The target is the ABC-type transporter Mla MlaB component from Streptomyces.

Target sequence: MSPEPARPRPAAAAPVPAGPRLDVYPLTGRRGFRAAGEVSLPTRVIWERALERAVREGEDVYYLELSALTFVDVAGAGVLADAARSLGEGRRLVLHRPPGSLPRVLDLLWPGLAGIEVSAS

Starting nanobody, numbered sequentially along its chain: QVQLAETGGGLVQPGGARTLSCAASESIPRLLLRGWYRQAPGKPRELVAEIDFRGKLKYGDSLKGRFTISRDNAANTVNLQMNNLAPEDTALYYCNALLIEGGRILDYWGQGTQVTVSS

All structures here, and all gains or losses in binding, are computed rather than measured.

Q: Does L32F, in the binder's CDR1, raise predicted binding?

A: It doesn't; it lowers it sharply. Binder L32 rests against target L108, whereas the mutant finds no reliable placement on the target. The aromatic ring may be too bulky for this spot.

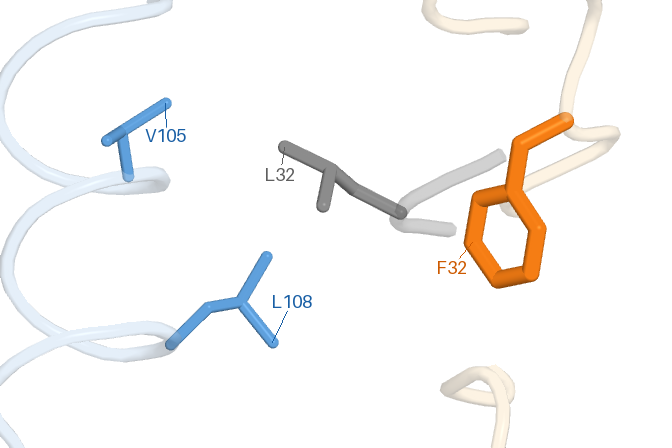
L32F overlaid on the earlier pose, with the old side chain gray, the new one orange, and target V105 and L108 blue. Throughout, dashed lines are the polar contacts of just the one model drawn; the text follows the consensus of the predictions, so the two can differ.

Q: What does L33S, next door, do to the interaction with the target?

A: It tightens the modelled interaction, and this mutant becomes the incumbent, the design that further substitutions build on. Leucine lay against target L108, while serine hydrogen-bonds to target R104, suggesting that a small polar group suits the space beside that arginine. Binder F53 also gains contact with target L109, although binder L32 eases off target L108 and binder L98 leaves target S101.

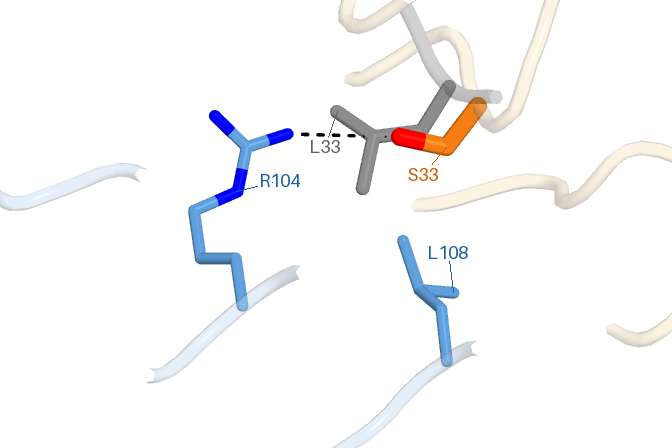
L33S with target R104 and L108.

Q: Up, down, or flat: predicted binding after I100M in CDR3?

A: Down, so I100 stays. Both side chains touch target V74, but the salt bridge from binder R104 to target E38 disappears. The contacts at position 100 itself do not explain the drop.

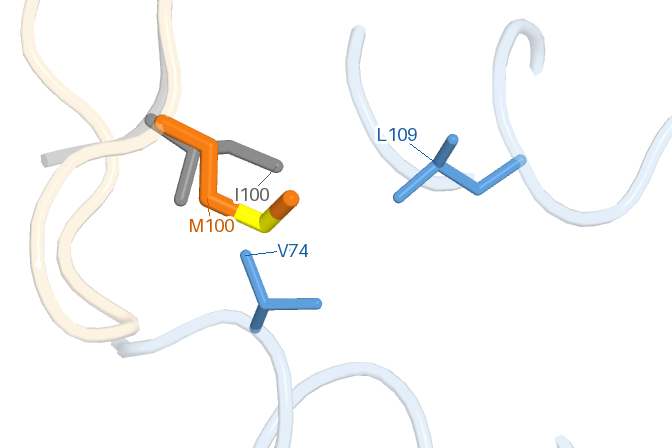
I100M with target V74 and L109.

Q: S33W: good idea or bad idea for binding?

A: Bad idea; predicted binding drops steeply. The serine hydrogen-bonded to target R104, and with tryptophan no credible complex forms. Since serine beats both leucine and tryptophan, this position seems to prefer something small and polar.

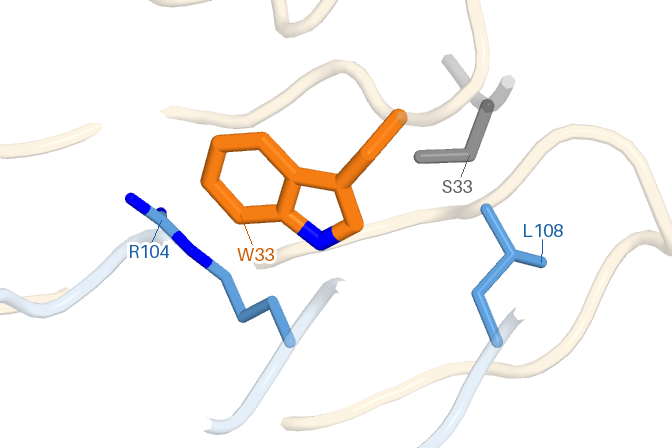
S33W with target R104 and L108.

Q: Could L32M, F53G and I100L, one in each CDR, give the binder a tighter hold?

A: No, the expected hold is much looser. In the incumbent, L32 grazes target V105, L108 and L109, F53 leans on target L109, and I100 meets target V74. The mutant has no dependable pose. Removing the phenyl ring could cost hydrophobic contact, but the three effects cannot be separated.

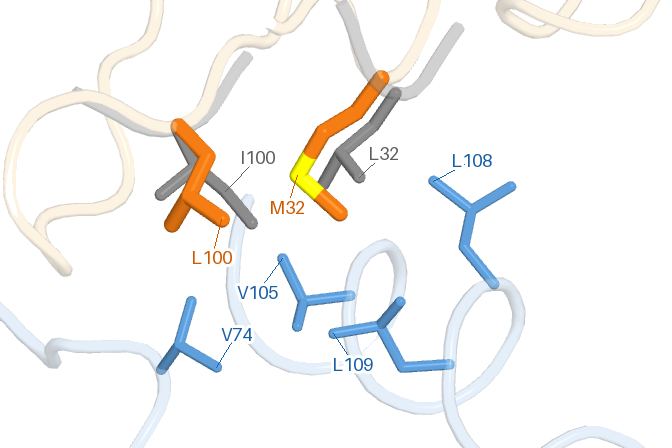
L32M and I100L with target V74, V105, L108 and L109.

Q: Would you say that L98I, R104I and I105M, all in the binder's CDR3, push affinity up or down?

A: Down, by prediction, and the incumbent stands. Position 98 keeps touching target R104 and adds L108. Binder position 104 keeps target F71 but, now uncharged, loses its salt bridge to target E38. Position 105 shifts from target D73, V74 and V105 to target S101, R104 and V105.

Target R104 loses hydrogen bonds from binder S33, Y37 and N96 and finds the like charge of binder K58 nearby. That disruption may outweigh the new contacts of binder L32 with target L108 and binder R54 with target P111.

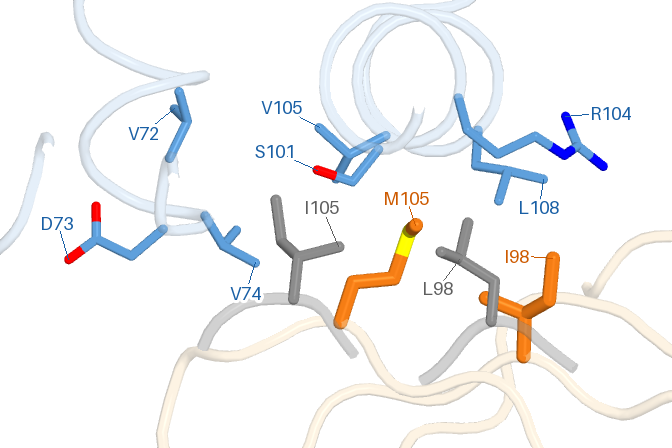
I105M and L98I with target residues including V74, S101, R104, V105 and L108.

Q: Does L99Y in CDR3 raise predicted binding?

A: It does, and the mutant becomes the incumbent. Neither leucine nor tyrosine makes lasting contact with the target. Binder Y37 loses its hydrogen bond to target R104, and binder R104 its salt bridge to target E38, so the contacts leave the gain unexplained.

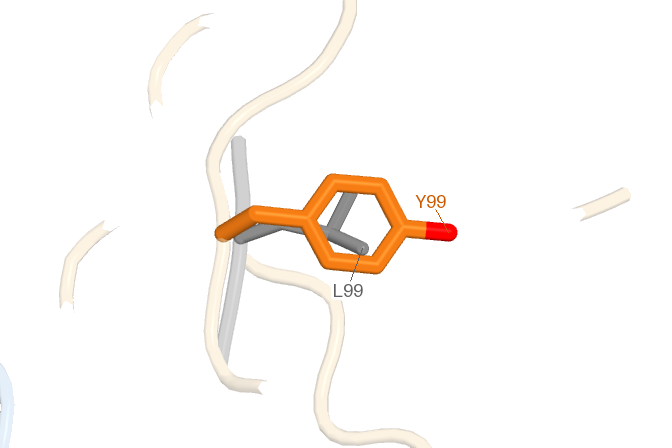
L99Y, with no target residue near enough to draw.

Q: What does L31P in CDR1 do to the interaction?

A: It tightens the computed interaction and is carried forward. Neither residue steadily touches the target here. Binder Y37 regains its hydrogen bond to target R104 and binder L98 reaches target V105, while binder R54 loses a hydrogen bond to the backbone of target L108. Proline restricts the backbone, so it may act by shaping the loop.

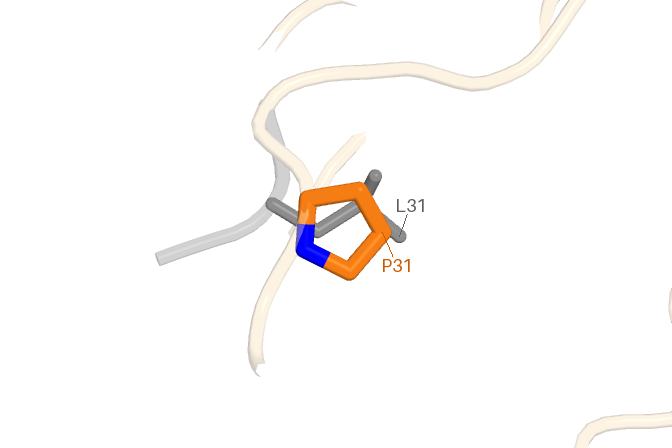
L31P, with no target residue near enough to draw.

Q: Up, down, or flat: predicted binding after E50W in CDR2?

A: Down, leaving the incumbent in place. Glutamate formed a salt bridge with target R104, whereas tryptophan lies against target L108. Binder S33 and Y37 lose their hydrogen bonds to that arginine, and binder F53 loses contact with target L108. In this setting, the new hydrophobic contact apparently fails to repay those losses.

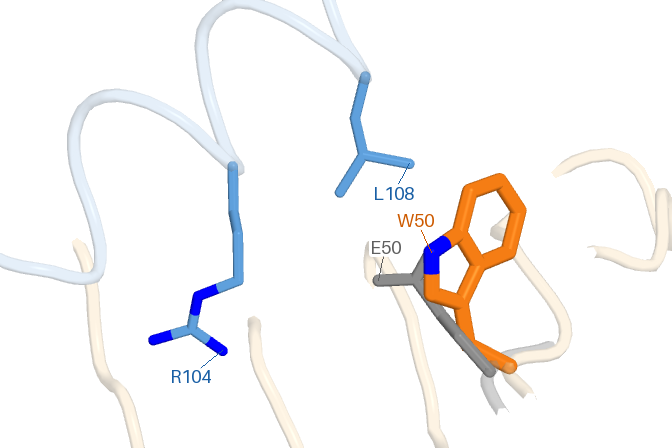
E50W with target R104 and L108.

Q: L32S, E50W and I100M together: good idea or bad idea?

A: Good idea; predicted affinity rises, and all three enter the incumbent. Position 32 goes from resting on target L109 to brushing L108. Position 50 gives up its salt bridge to target R104 and has no steady partner. M100 keeps target V74 and extends to L108 and L109.

Binder P31 now meets target L109, binder R54 hydrogen-bonds to the backbone of target L108, and binder K58 forms a salt bridge with target D107. Binder S33 and Y37 release target R104, and binder D52 draws back from target L108.

E50W and I100M each lowered predicted binding alone, so context matters. Perhaps the smaller serine lets methionine reach the target's leucines, but no mutant isolates that effect.

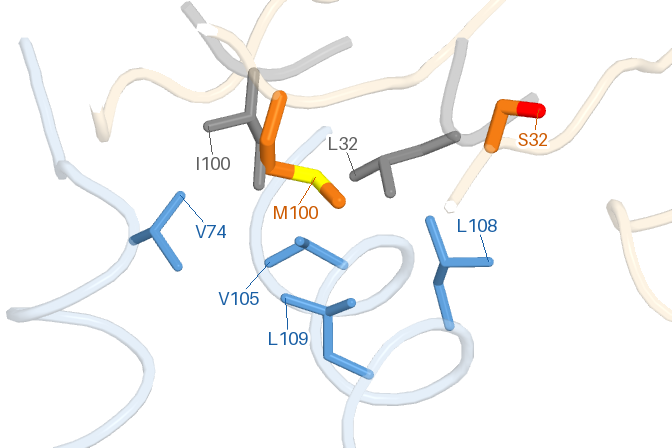
I100M and L32S with target V74, V105, L108 and L109.

Q: Could F53H, L98D and I105F give the binder a tighter hold?

A: No, the predicted hold is far looser, with no convincing docked arrangement. In the incumbent, F53 covers target L108, L98 lies on target R104 and V105, and I105 sits against target D73, V74 and V105. Burying an aspartate or crowding in a ring could each be costly, though neither can be singled out.

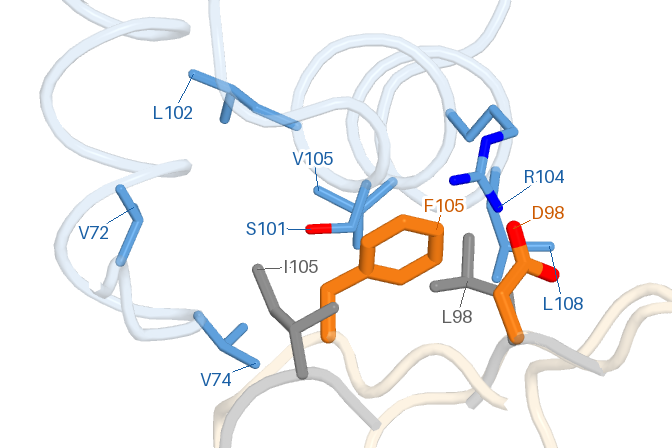
I105F and L98D overlaid on the earlier pose, with target residues including V74, R104, V105 and L108.

Q: In your view, does N96I in CDR3 push affinity up or down?

A: Far down, in the prediction. Binder N96 hydrogen-bonds to target R104, and the mutant has no settled pose. Isoleucine's side chain cannot accept that bond, which suggests that the arginine needs a polar partner here.

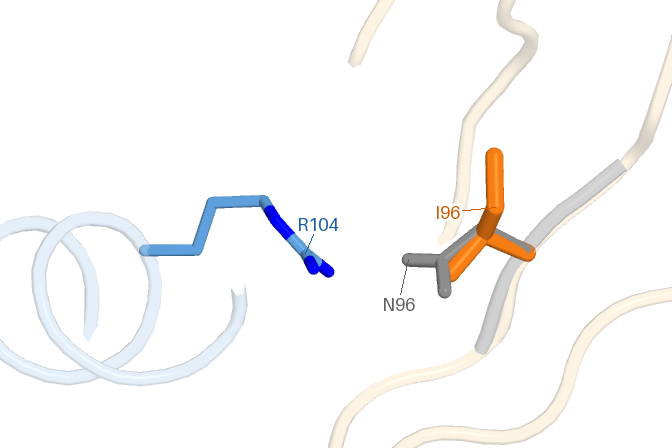
N96I overlaid on the earlier pose, with target R104.

Q: Does I105K raise predicted binding?

A: It doesn't; it lowers it greatly, and the binder can no longer be placed with confidence. Isoleucine fits against target D73, V74 and V105. Lysine might look like a partner for the aspartate, but the two valines probably make this a poor home for a charge.

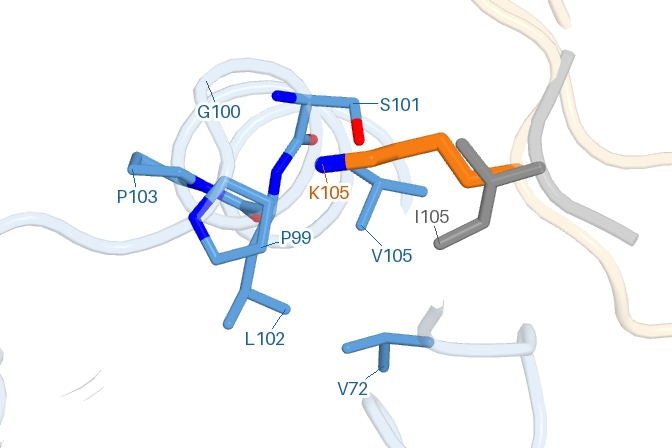
I105K overlaid on the earlier pose, with target residues including V72, S101, L102 and V105.

Q: What does L98Q do to the interaction?

A: It loosens the modelled interaction severely. Leucine lies along target R104 and V105, while glutamine yields no trustworthy complex. The two are similar in size, so the likely problem is a polar amide where a hydrocarbon surface is needed.

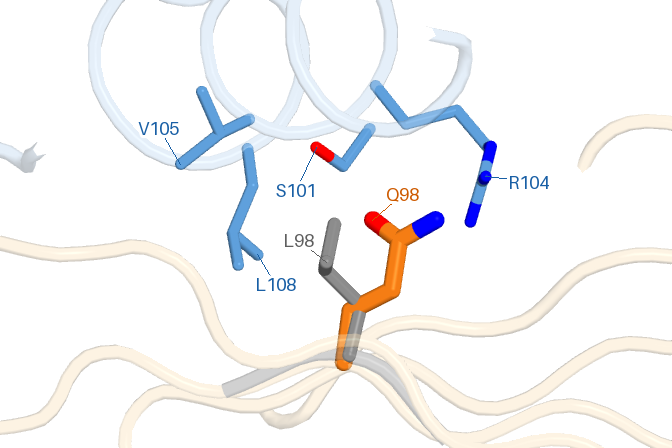
L98Q overlaid on the earlier pose, with target S101, R104, V105 and L108.

Q: Up, down, or flat: predicted binding after P31T?

A: Down, by a lot. In the incumbent, P31 nestles against target L108 and L109. Threonine keeps neither contact, and the salt bridge from binder K58 to target D107 goes too. Proline may be supplying both a nonpolar surface and a useful loop shape.

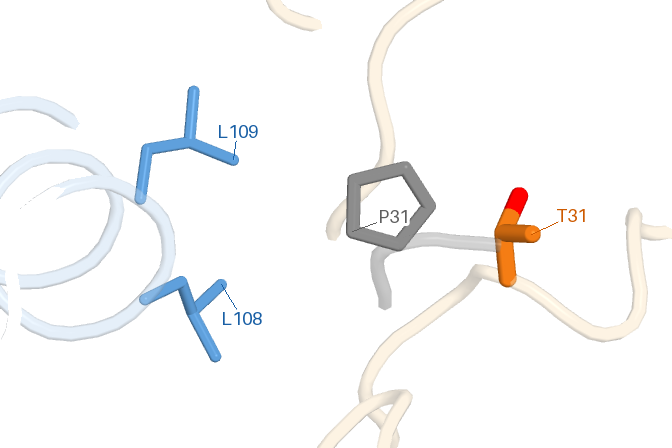
P31T with target L108 and L109.

Q: D52Y in CDR2: good idea or bad idea for binding?

A: Bad idea; computed binding falls heavily. Aspartate only skims target L108, yet with tyrosine no clear binding mode emerges. A light contact need not mean spare room, and the ring may crowd the interface or disturb the loop.

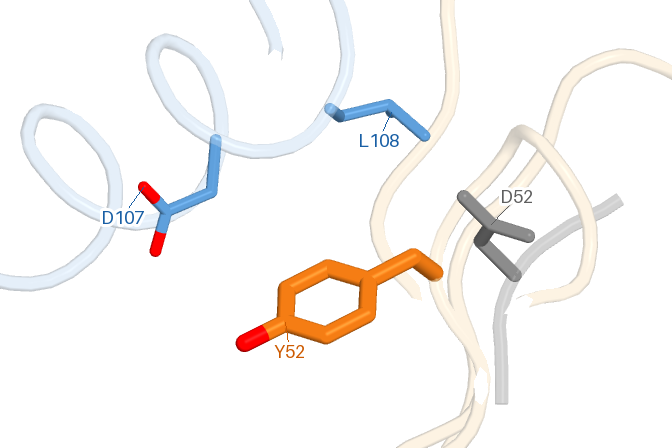
D52Y overlaid on the earlier pose, with target D107 and L108.

Q: Could S32N, F53L and G103A give the binder a tighter hold?

A: No, a much looser hold is predicted. Position 32 still brushes target L108, and position 103 keeps its backbone hydrogen bond to the backbone of target V74. L53, however, loses the contact that phenylalanine made with target L108.

Binder K58 parts from target D107, and binder D107 from target S101. Renewed hydrogen bonds from binder S33 and Y37 to target R104, and contact between binder R54 and target P111, apparently do not compensate. The missing ring is a plausible cause, but it is not tested alone.

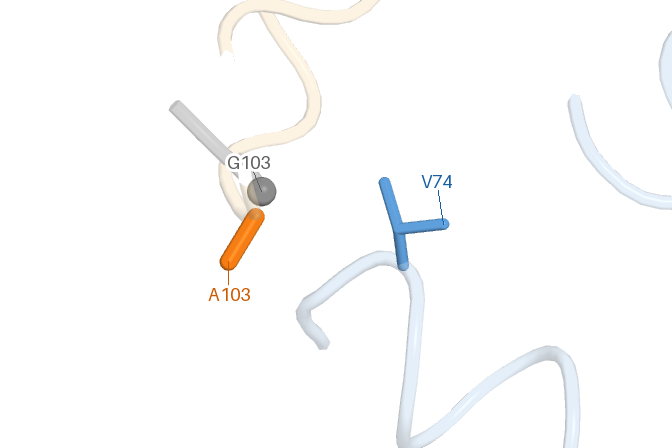
G103A with target V74.

Q: Which way do you think S32A, F53D and K58R push affinity?

A: Down, in the model, so the incumbent remains. Alanine grazes target L108 as serine did, and arginine preserves lysine's salt bridge to target D107. Aspartate at 53 loses the ring's contact with target L108. That again suggests a role for phenylalanine, though the other substitutions may contribute.

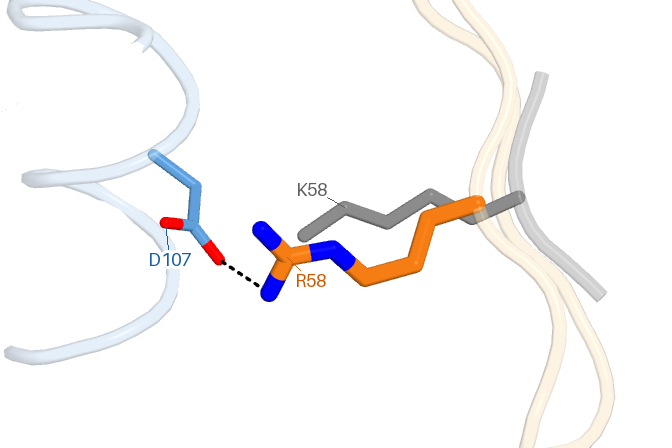
K58R with target D107.

Q: Does D52W raise predicted binding?

A: It doesn't; it lowers it drastically. Aspartate's light touch on target L108 gives way to a complex with no reliable geometry. As with tyrosine, the ring may be too large, or the loop may depend on the aspartate.

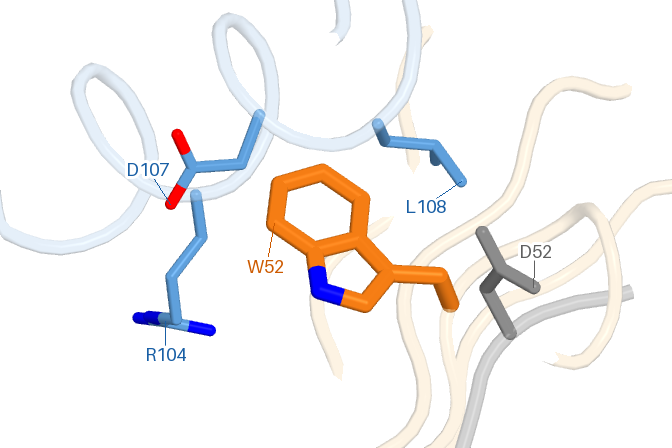
D52W overlaid on the earlier pose, with target R104, D107 and L108.

The best design overall carries L31P, L32S, L33S, E50W, L99Y and I100M. It is predicted to bind far better than the starting nanobody, with a confidently modelled interface.

Final sequence: QVQLAETGGGLVQPGGARTLSCAASESIPRPSSRGWYRQAPGKPRELVAWIDFRGKLKYGDSLKGRFTISRDNAANTVNLQMNNLAPEDTALYYCNALYMEGGRILDYWGQGTQVTVSS

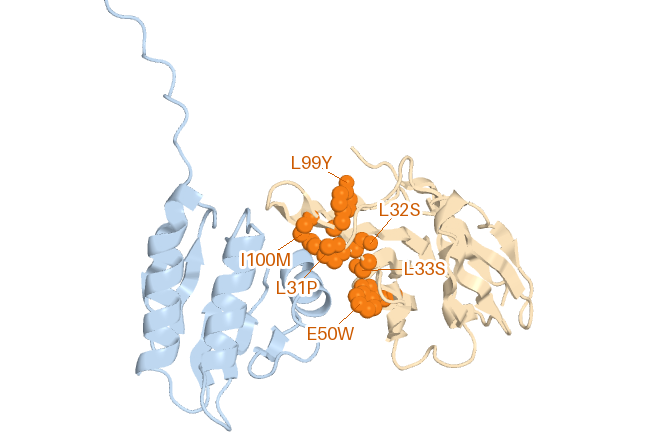
The whole final complex, with the target pale blue, the binder pale orange, and side chains that differ from the start as orange spheres.

So what does this target want from a binder? The predictions favor nonpolar cover for target V74, V105, L108 and L109. The binder supplies it with proline at 31, phenylalanine at 53, leucine at 98, isoleucine at 105 and methionine at 100, the last favored only in the company of P31, S32 and W50 among the designs tried.

Around that patch, they favor polar partners. Binder N96 hydrogen-bonds to target R104, binder D107 pairs with the same arginine, and a positive side chain at binder 58 meets target D107. Binder R54 and G103 hydrogen-bond to the target's backbone at L108 and V74, respectively. Serine at 33 and tyrosine at 99 are also favored, although neither is among the final contacts.

On the binder, the predictions argue against large aromatic rings at 32, 33 and 52, polar or charged side chains at 98 and 105, and giving up P31, N96 or, less certainly, F53. They also show that a substitution disfavored alone can belong to a favored combination.